# Reading a minibinder interface on a bacterial gamma-glutamylcyclotransferase

The surface covered in this run was a patch of strands, loops and short helical stretches on a bacterial gamma-glutamylcyclotransferase. A 65-residue minibinder lay across it, mainly using its second and third helices. All structures and binding outcomes here were computational predictions, and none came from an assay.

Target sequence: MNMTDGPETVDGGSAGSTEPRRFRSRGFHLFTYGTLQRGQEGASLLEGCVRIGPATVQGSLYDIDGEYPALVLAGKGRVEGEIWRCPPEVLARLDEYEGVSEGLFRRVATEAGGLACWVYVAGPKLARRLTPRRRIPSGRWPPEEKIED

Starting binder: DEREEIKKLITTLKPLIEEYIEKNGDDDYKEFVEELYSAVEEYYDKGKTDQAIDLLYILKIIITD

Predicted complex (target, then binder):
């Protein structure tokens, strides 16, 4: 199995394409469920991306000190989030934000909304923080969408 | 072939998983570890070796001190 064959270049048209589609062929889809959602702390990092819409994945969501969630693709829960389509140059700053090089999160391939997507899941640095007490049973982050009316 | 390597890792970790569950009497921790292990087996059965390896690595960290 090849982890690098994720959702990158889903619209590939390099060979045989006569026109400008190859400038767009190296984009990717991203499933977000935490601070990288519309209206959340990290949303500005998605500048240049297009929000496709809401989606879910099967898995478990964990609260990390009330600051951000971490996904594990295990269990029978539903995790709610959104799909974005991003130009390829966005990937590096997302990896940096998610601390991929430090092992905080890992970027893995998944399917959401019928699309192959990248998603950031808990990495080894977070492993010991994945405890039942930190589980977010609703699968939604922020864990409560209480409208401050 | 990669499936054989994953199978060996699963076999190696299984007694450590059982030891972790015995040392932690909390049913929530048992259920948590069992969910991870079940996901590893599911990915293995579906031939998704990269996903199985990722979860095995996380599980190994959780169950070892």

Each trial modified the current lead, initially this starting binder, and was compared with it. Replacements always refer to the binder, and target residues are marked as such.

## Trial 1: Y43T and D50F

Y43 in helix 2 grazed target L73, while D50 in helix 3 had no lasting contact. The pair reduced predicted affinity and was dropped. T43 lost touch with the target and F50 only brushed target M3, so the new ring apparently offered little in return.

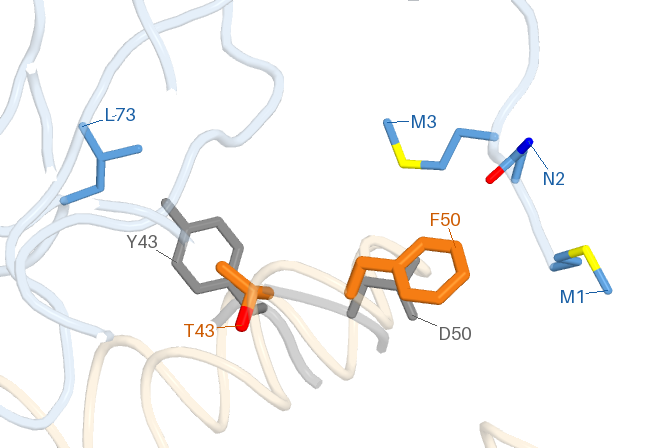
Y43T and D50F with target M3 and L73, showing old side chains in gray, new ones in orange and target residues in blue. These views use one predicted model apiece and draw its polar contacts as dashes; the discussion ignores those that don't recur across predictions.

## Trial 2: A39L and Q51A

A39 in helix 2 rested against target A74, and Q51 in helix 3 hydrogen-bonded to the backbone of target A109. The computed verdict was strongly detrimental. No reliable binding arrangement emerged. Leucine may have crowded a close approach, while alanine could not make glutamine's side-chain hydrogen bond.

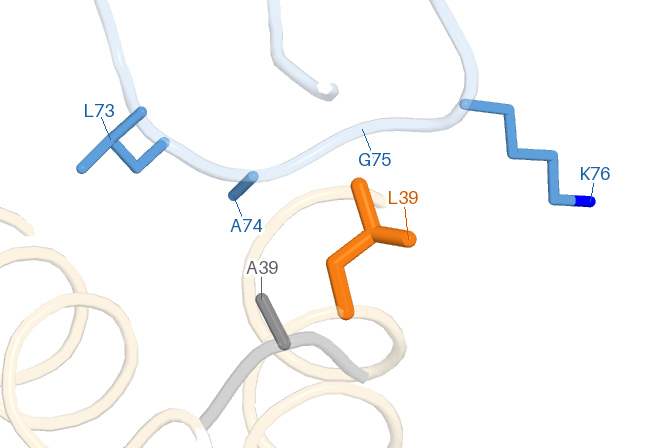
A39L beside target L73, A74, G75 and K76.

## Trial 3: F32Y and L55I

F32 in helix 2 sat against target Y62, L130 and P132, and L55 in helix 3 skimmed target V72, L73 and A74. Predicted binding deteriorated sharply. The binder could not be placed with confidence. Tyrosine's hydroxyl may have suited that largely nonpolar patch poorly, though the beta-branched isoleucine could also have disturbed its helix.

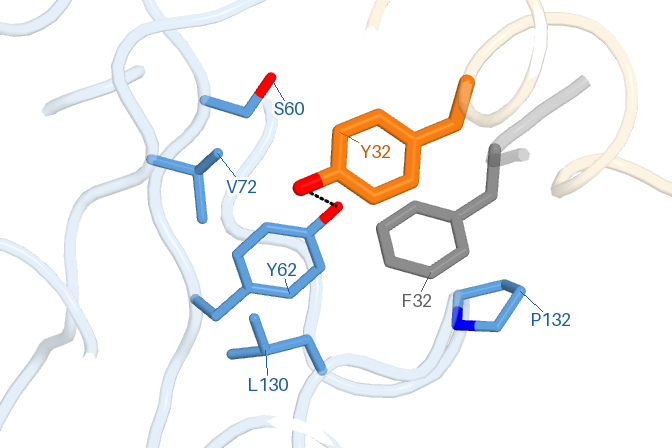
F32Y with target Y62, V72, L130 and P132.

## Trial 4: F32Y and K48V

F32, with the same contacts, was replaced alongside K48, a loop residue with no steady target partner. Versus the current lead, this variant was predicted to bind far more weakly. Its placement was again uncertain. A repeat with a different companion cast suspicion on the hydroxyl, without isolating it.

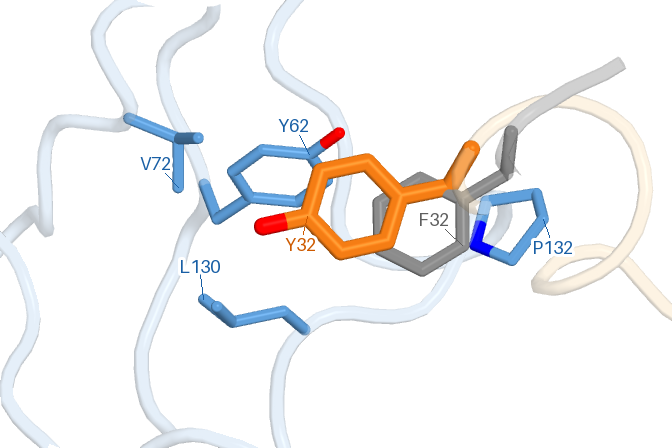
F32Y overlaid on the earlier pose, with target Y62, V72, L130 and P132.

## Trial 5: D50V and I61M

D50 had no stable contact, whereas I61 in helix 3 packed against target P124, A127 and R128 and made a backbone hydrogen bond to that arginine. The replacements greatly reduced modelled affinity. V50 found no partner, M61 kept only target P124, and binder Y57 lost that proline. Flexible methionine may have fitted less snugly than branched isoleucine.

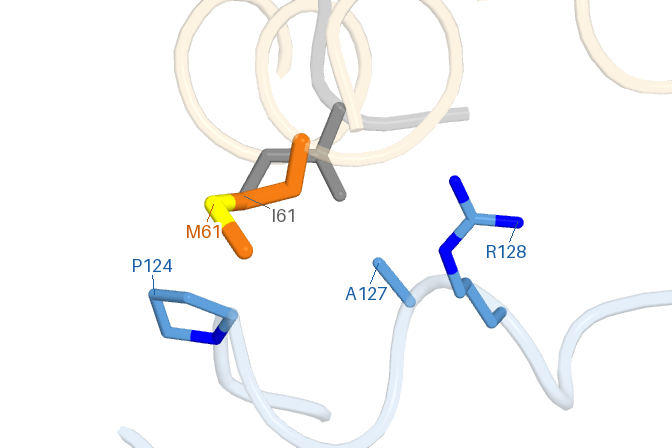
I61M with target P124, A127 and R128.

## Trial 6: Y29N and A39L

Y29 in helix 2 leaned on target P132, and A39 on target A74. The prediction for this pair was heavily unfavorable. There was no dependable complex to inspect. Removing an aromatic ring from a proline could have cost packing, and leucine may again have been too bulky at 39.

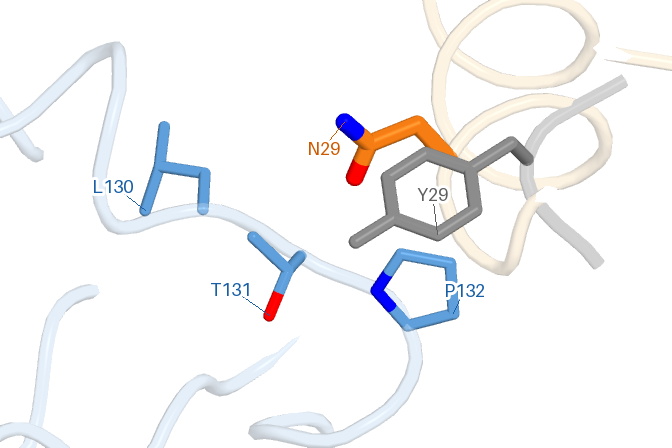
Y29N overlaid on the earlier pose, with target L130, T131 and P132.

## Trial 7: D28W and D65Y

Loop residue D28 packed against target P132, and the terminal D65 lightly touched target R128. The takeaway was a steep fall in predicted binding. Two acids had become large aromatics, but with no trustworthy pose, contacts could not explain the loss.

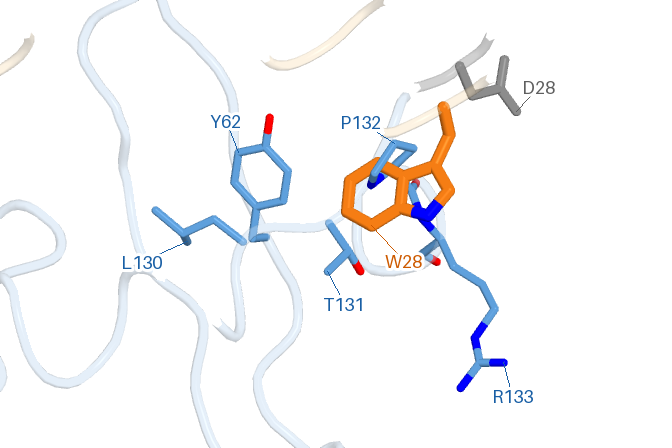
D28W overlaid on the earlier pose, with target Y62 and L130 through R133.

## Trial 8: E35L

E35 in helix 2 lay against target G75 and formed a salt bridge with target R135. Against the current lead, E35L was computed to be a much weaker binder. Leucine packed on target A74 and G75, but the salt bridge disappeared and binder F32 lost target P132. With only one replacement involved, this suggested that nonpolar packing could not stand in for the charge pair.

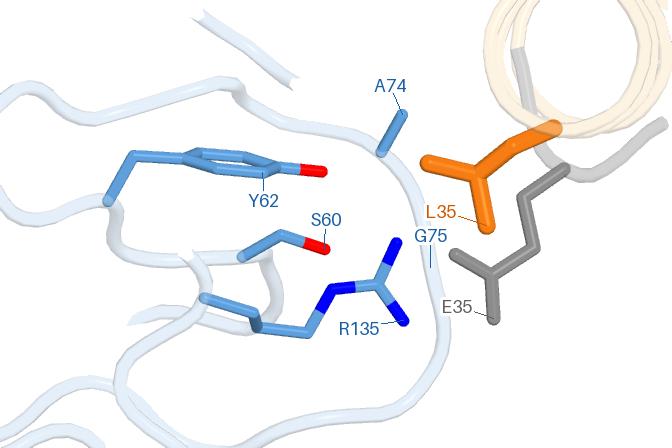
E35L with target Y62, A74, G75 and R135.

## Trial 9: D28Y and L55F

D28 contacted target P132, while L55 barely reached target V72, L73 and A74. These replacements lowered predicted affinity. The binder adopted a different pose, with Y28 on target R106, V108 and V121 and F55 on target R128. The added rings may have favored another arrangement at the original one's expense.

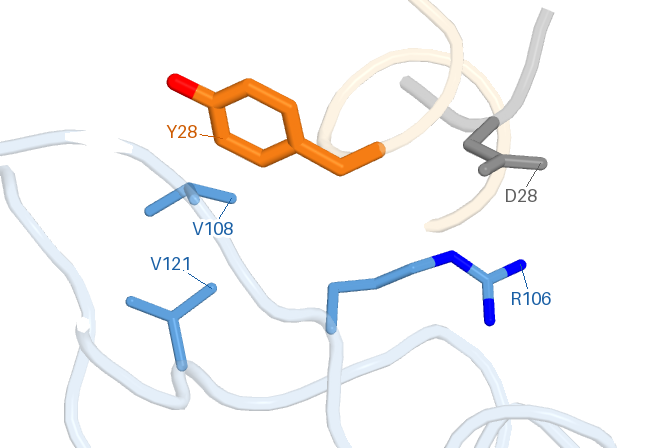
D28Y with target R106, V108 and V121, the old binder overlaid on the variant's pose.

## Trial 10: K48L and D65G

K48 made no persistent contact, and D65 grazed target R128. The modelled verdict was detrimental. Neither position changed its contacts, although binder Y57 lost target P124. Glycine might have loosened the end of helix 3, but the contacts gave no clear explanation.

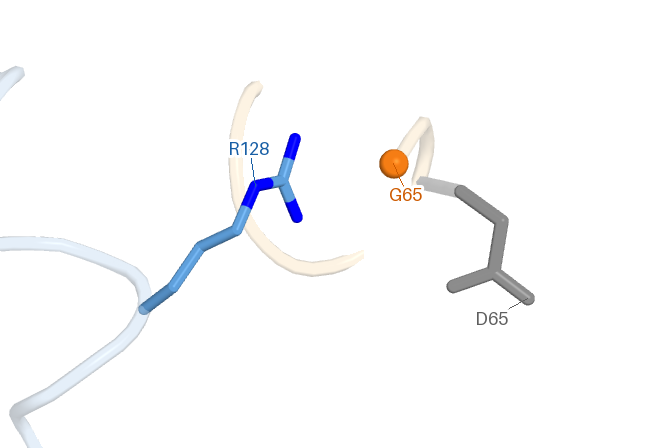
D65G beside target R128.

## Trial 11: A39D and L55M

A39 sat against target A74, with L55 skimming the same stretch. Predicted binding worsened drastically. No convincing pose was found. Both aspartate and leucine at 39 had now accompanied large losses, consistent with a spot that has room only for a small side chain, though neither was tested alone.

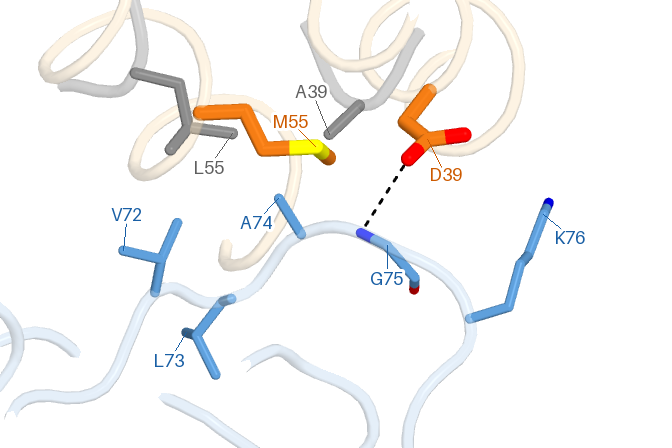
A39D and L55M with target V72 through K76.

## Trial 12: D28E and Y57D

D28 rested on target P132, and Y57 in helix 3 on target P124. Compared with the current lead, this variant was predicted to be the stronger binder, and it took over. E28 kept the proline contact, while D57 packed against target R106 and formed a salt bridge with it. That charge pair was a plausible source of the gain, although E28 may have contributed.

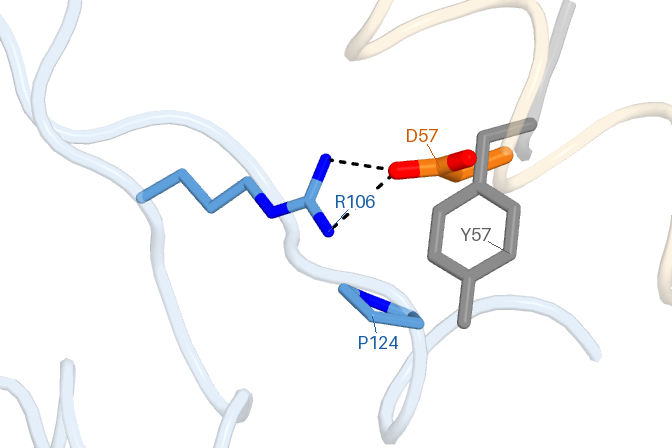
Y57D with target R106 and P124.

## Trial 13: F32A and I62V

In the current lead, F32 packed against target Y62 and L130, and I62 in helix 3 brushed target A127 and R128. The pair cut predicted affinity severely. The complex could not be modelled reliably. Both side chains shrank, and alanine in particular probably left too little nonpolar surface to cover its patch.

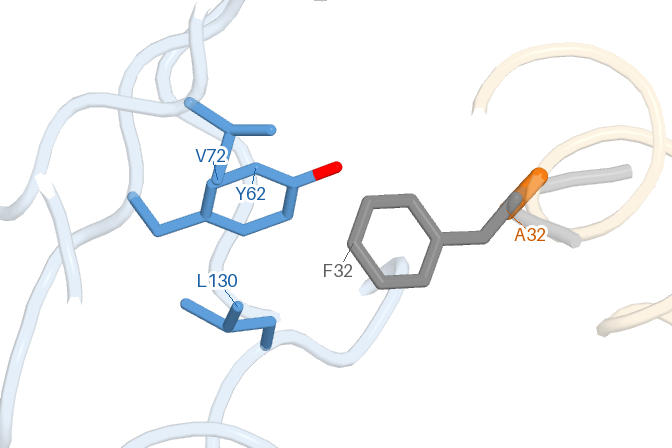
F32A overlaid on the earlier pose, with target Y62, V72 and L130.

## Trial 14: D54N

D54 in helix 3 formed a salt bridge with target R106. The computed verdict was beneficial, and D54N joined the current lead. Asparagine packed against and hydrogen-bonded to target R106, and also bonded to the backbone of target A122. Binder D50 and Q51 gained packing on target V108, and D57 on target P124. An amide can donate hydrogen bonds as well as accept them, which may have seated the helix better than the acid did.

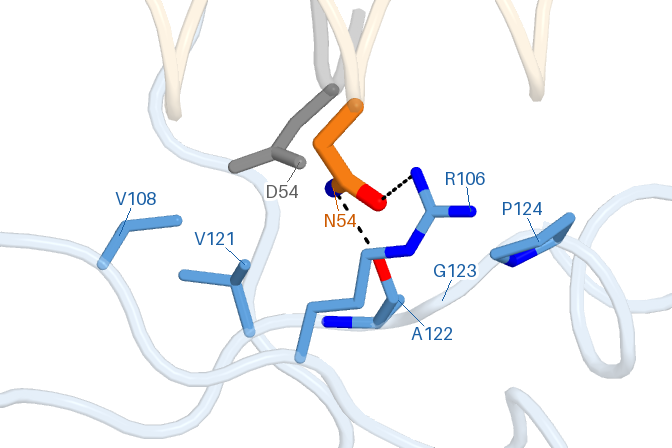
D54N with target R106, V108 and V121 through P124.

## Trial 15: D27S and F32L

Loop residue D27 had no steady partner, and F32 lay against target Y62 and L130. Predicted binding improved, so both replacements were carried forward. S27 stayed out of contact, and L32 kept only target L130. Binder E28 gained target T131, while Y29 left target P132 to pack on target R128 and hydrogen-bond to its backbone. Leucine may have allowed this shift while supplying the nonpolar bulk that alanine lacked, but its effect was not separated from that of S27.

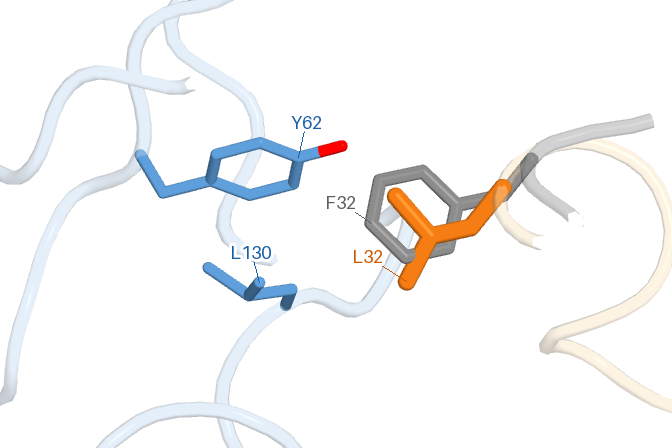
F32L with target Y62 and L130.

## Trial 16: I61V and D65Q

I61 packed against target P124 and A127 and made a backbone hydrogen bond to target R128, which D65 just touched. The variant was predicted to bind about as well as the current lead, which stayed. V61 lost only the proline, and Q65 still grazed the arginine. Binder I58 lost target G123, and I62 traded packing on target R128 for a backbone hydrogen bond. These small shifts may have balanced out.

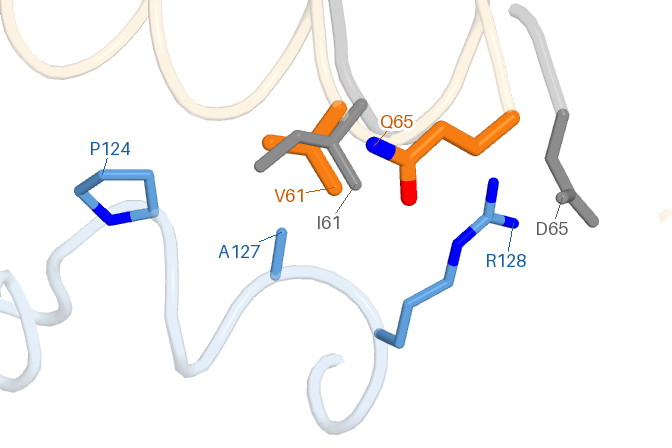
I61V and D65Q with target P124, A127 and R128.

## Trial 17: E22S and D65Q

E22 in helix 1 had no regular target contact, and D65 brushed target R128. The pair was neutral for predicted affinity and was not kept. S22 made no contact either. Q65 packed against target R128 as binder I62 lost it, apparently exchanging one contact for another.

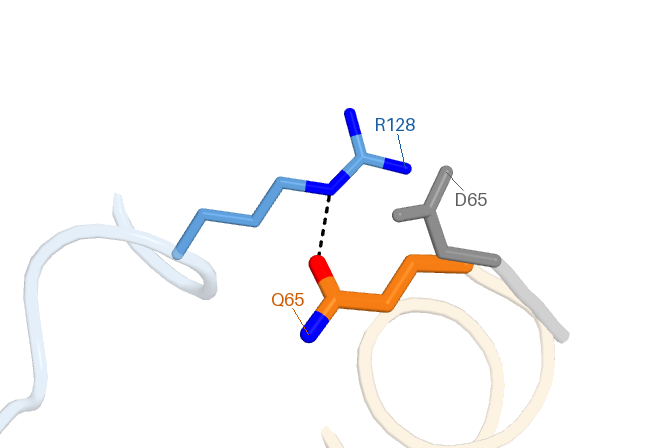
D65Q beside target R128.

## Trial 18: Y43G and N54Y

Y43 now hydrogen-bonded to the backbone of target L73, while N54 packed on target R106 and bonded to the backbone of target A122. The prediction came out unfavorable. G43 lost contact. Y54 kept both partners and added target V108 and V121, but binder Q51, D57 and I58 lost target V108, P124 and L130, respectively. The ring may have displaced its neighbors, and glycine may have weakened helix 2.

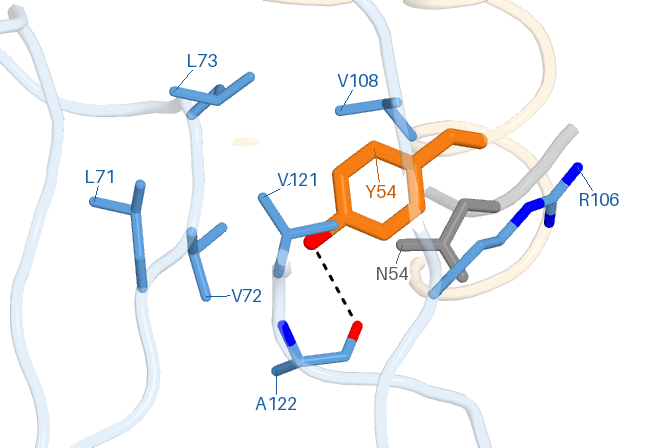
N54Y with target R106, V108, V121 and A122.

## Trial 19: I61V

I61, on target P124 and A127 and backbone-bonded to target R128, was replaced alone. Predicted binding held steady, and the current lead was retained. Valine kept everything except the proline contact, suggesting that a compact, branched side chain was enough here.

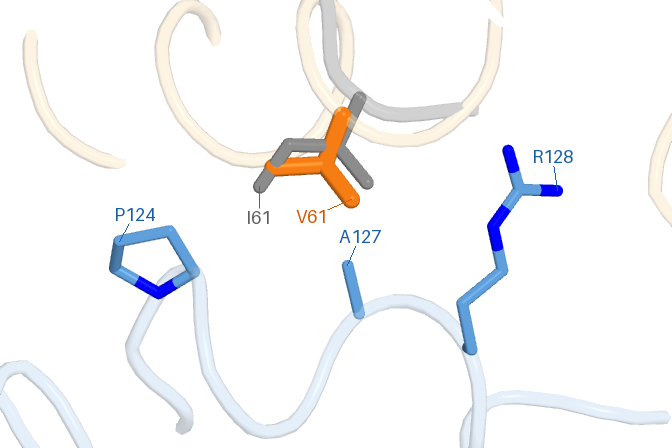
I61V with target P124, A127 and R128.

## What the predictions favored

The best design came from trial 15 and carried D27S, D28E, F32L, D54N and Y57D. It was predicted to bind far better than the start, with a confidently modelled interface.

Final binder: DEREEIKKLITTLKPLIEEYIEKNGDSEYKELVEELYSAVEEYYDKGKTDQAINLLDILKIIITD

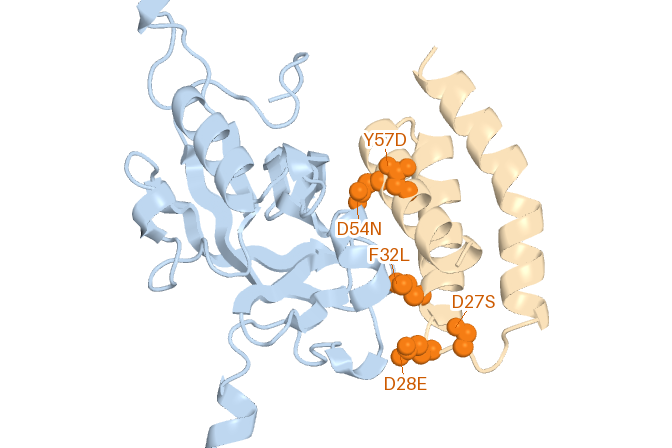
The final complex, with the target in pale blue, the binder in pale orange and side chains that differ from the start as orange spheres.

Along binder helix 2, the predictions favored an acid at 35 facing target R135, a small residue at 39 against target A74, and leucine at 32 on target L130. Tyrosines at 29 and 43 reached the target backbone at R128 and L73, and E28 in the preceding loop packed on target T131.

Along helix 3, they favored an amide at 54, packing on target R106 and bonding to the backbone of target A122. Q51 covered target V108, and D57 ended up against target P124, without its earlier salt bridge. Branched nonpolar residues at 58, 61 and 62 clustered around target A127, with valine tolerated at 61.

The clearest thing to avoid was replacing the acid at 35 with leucine. The predictions also argued against larger residues at 39, tyrosine or alanine at 32, methionine at 61, and aromatics at 28 or 54, although each of those was tried only alongside another replacement.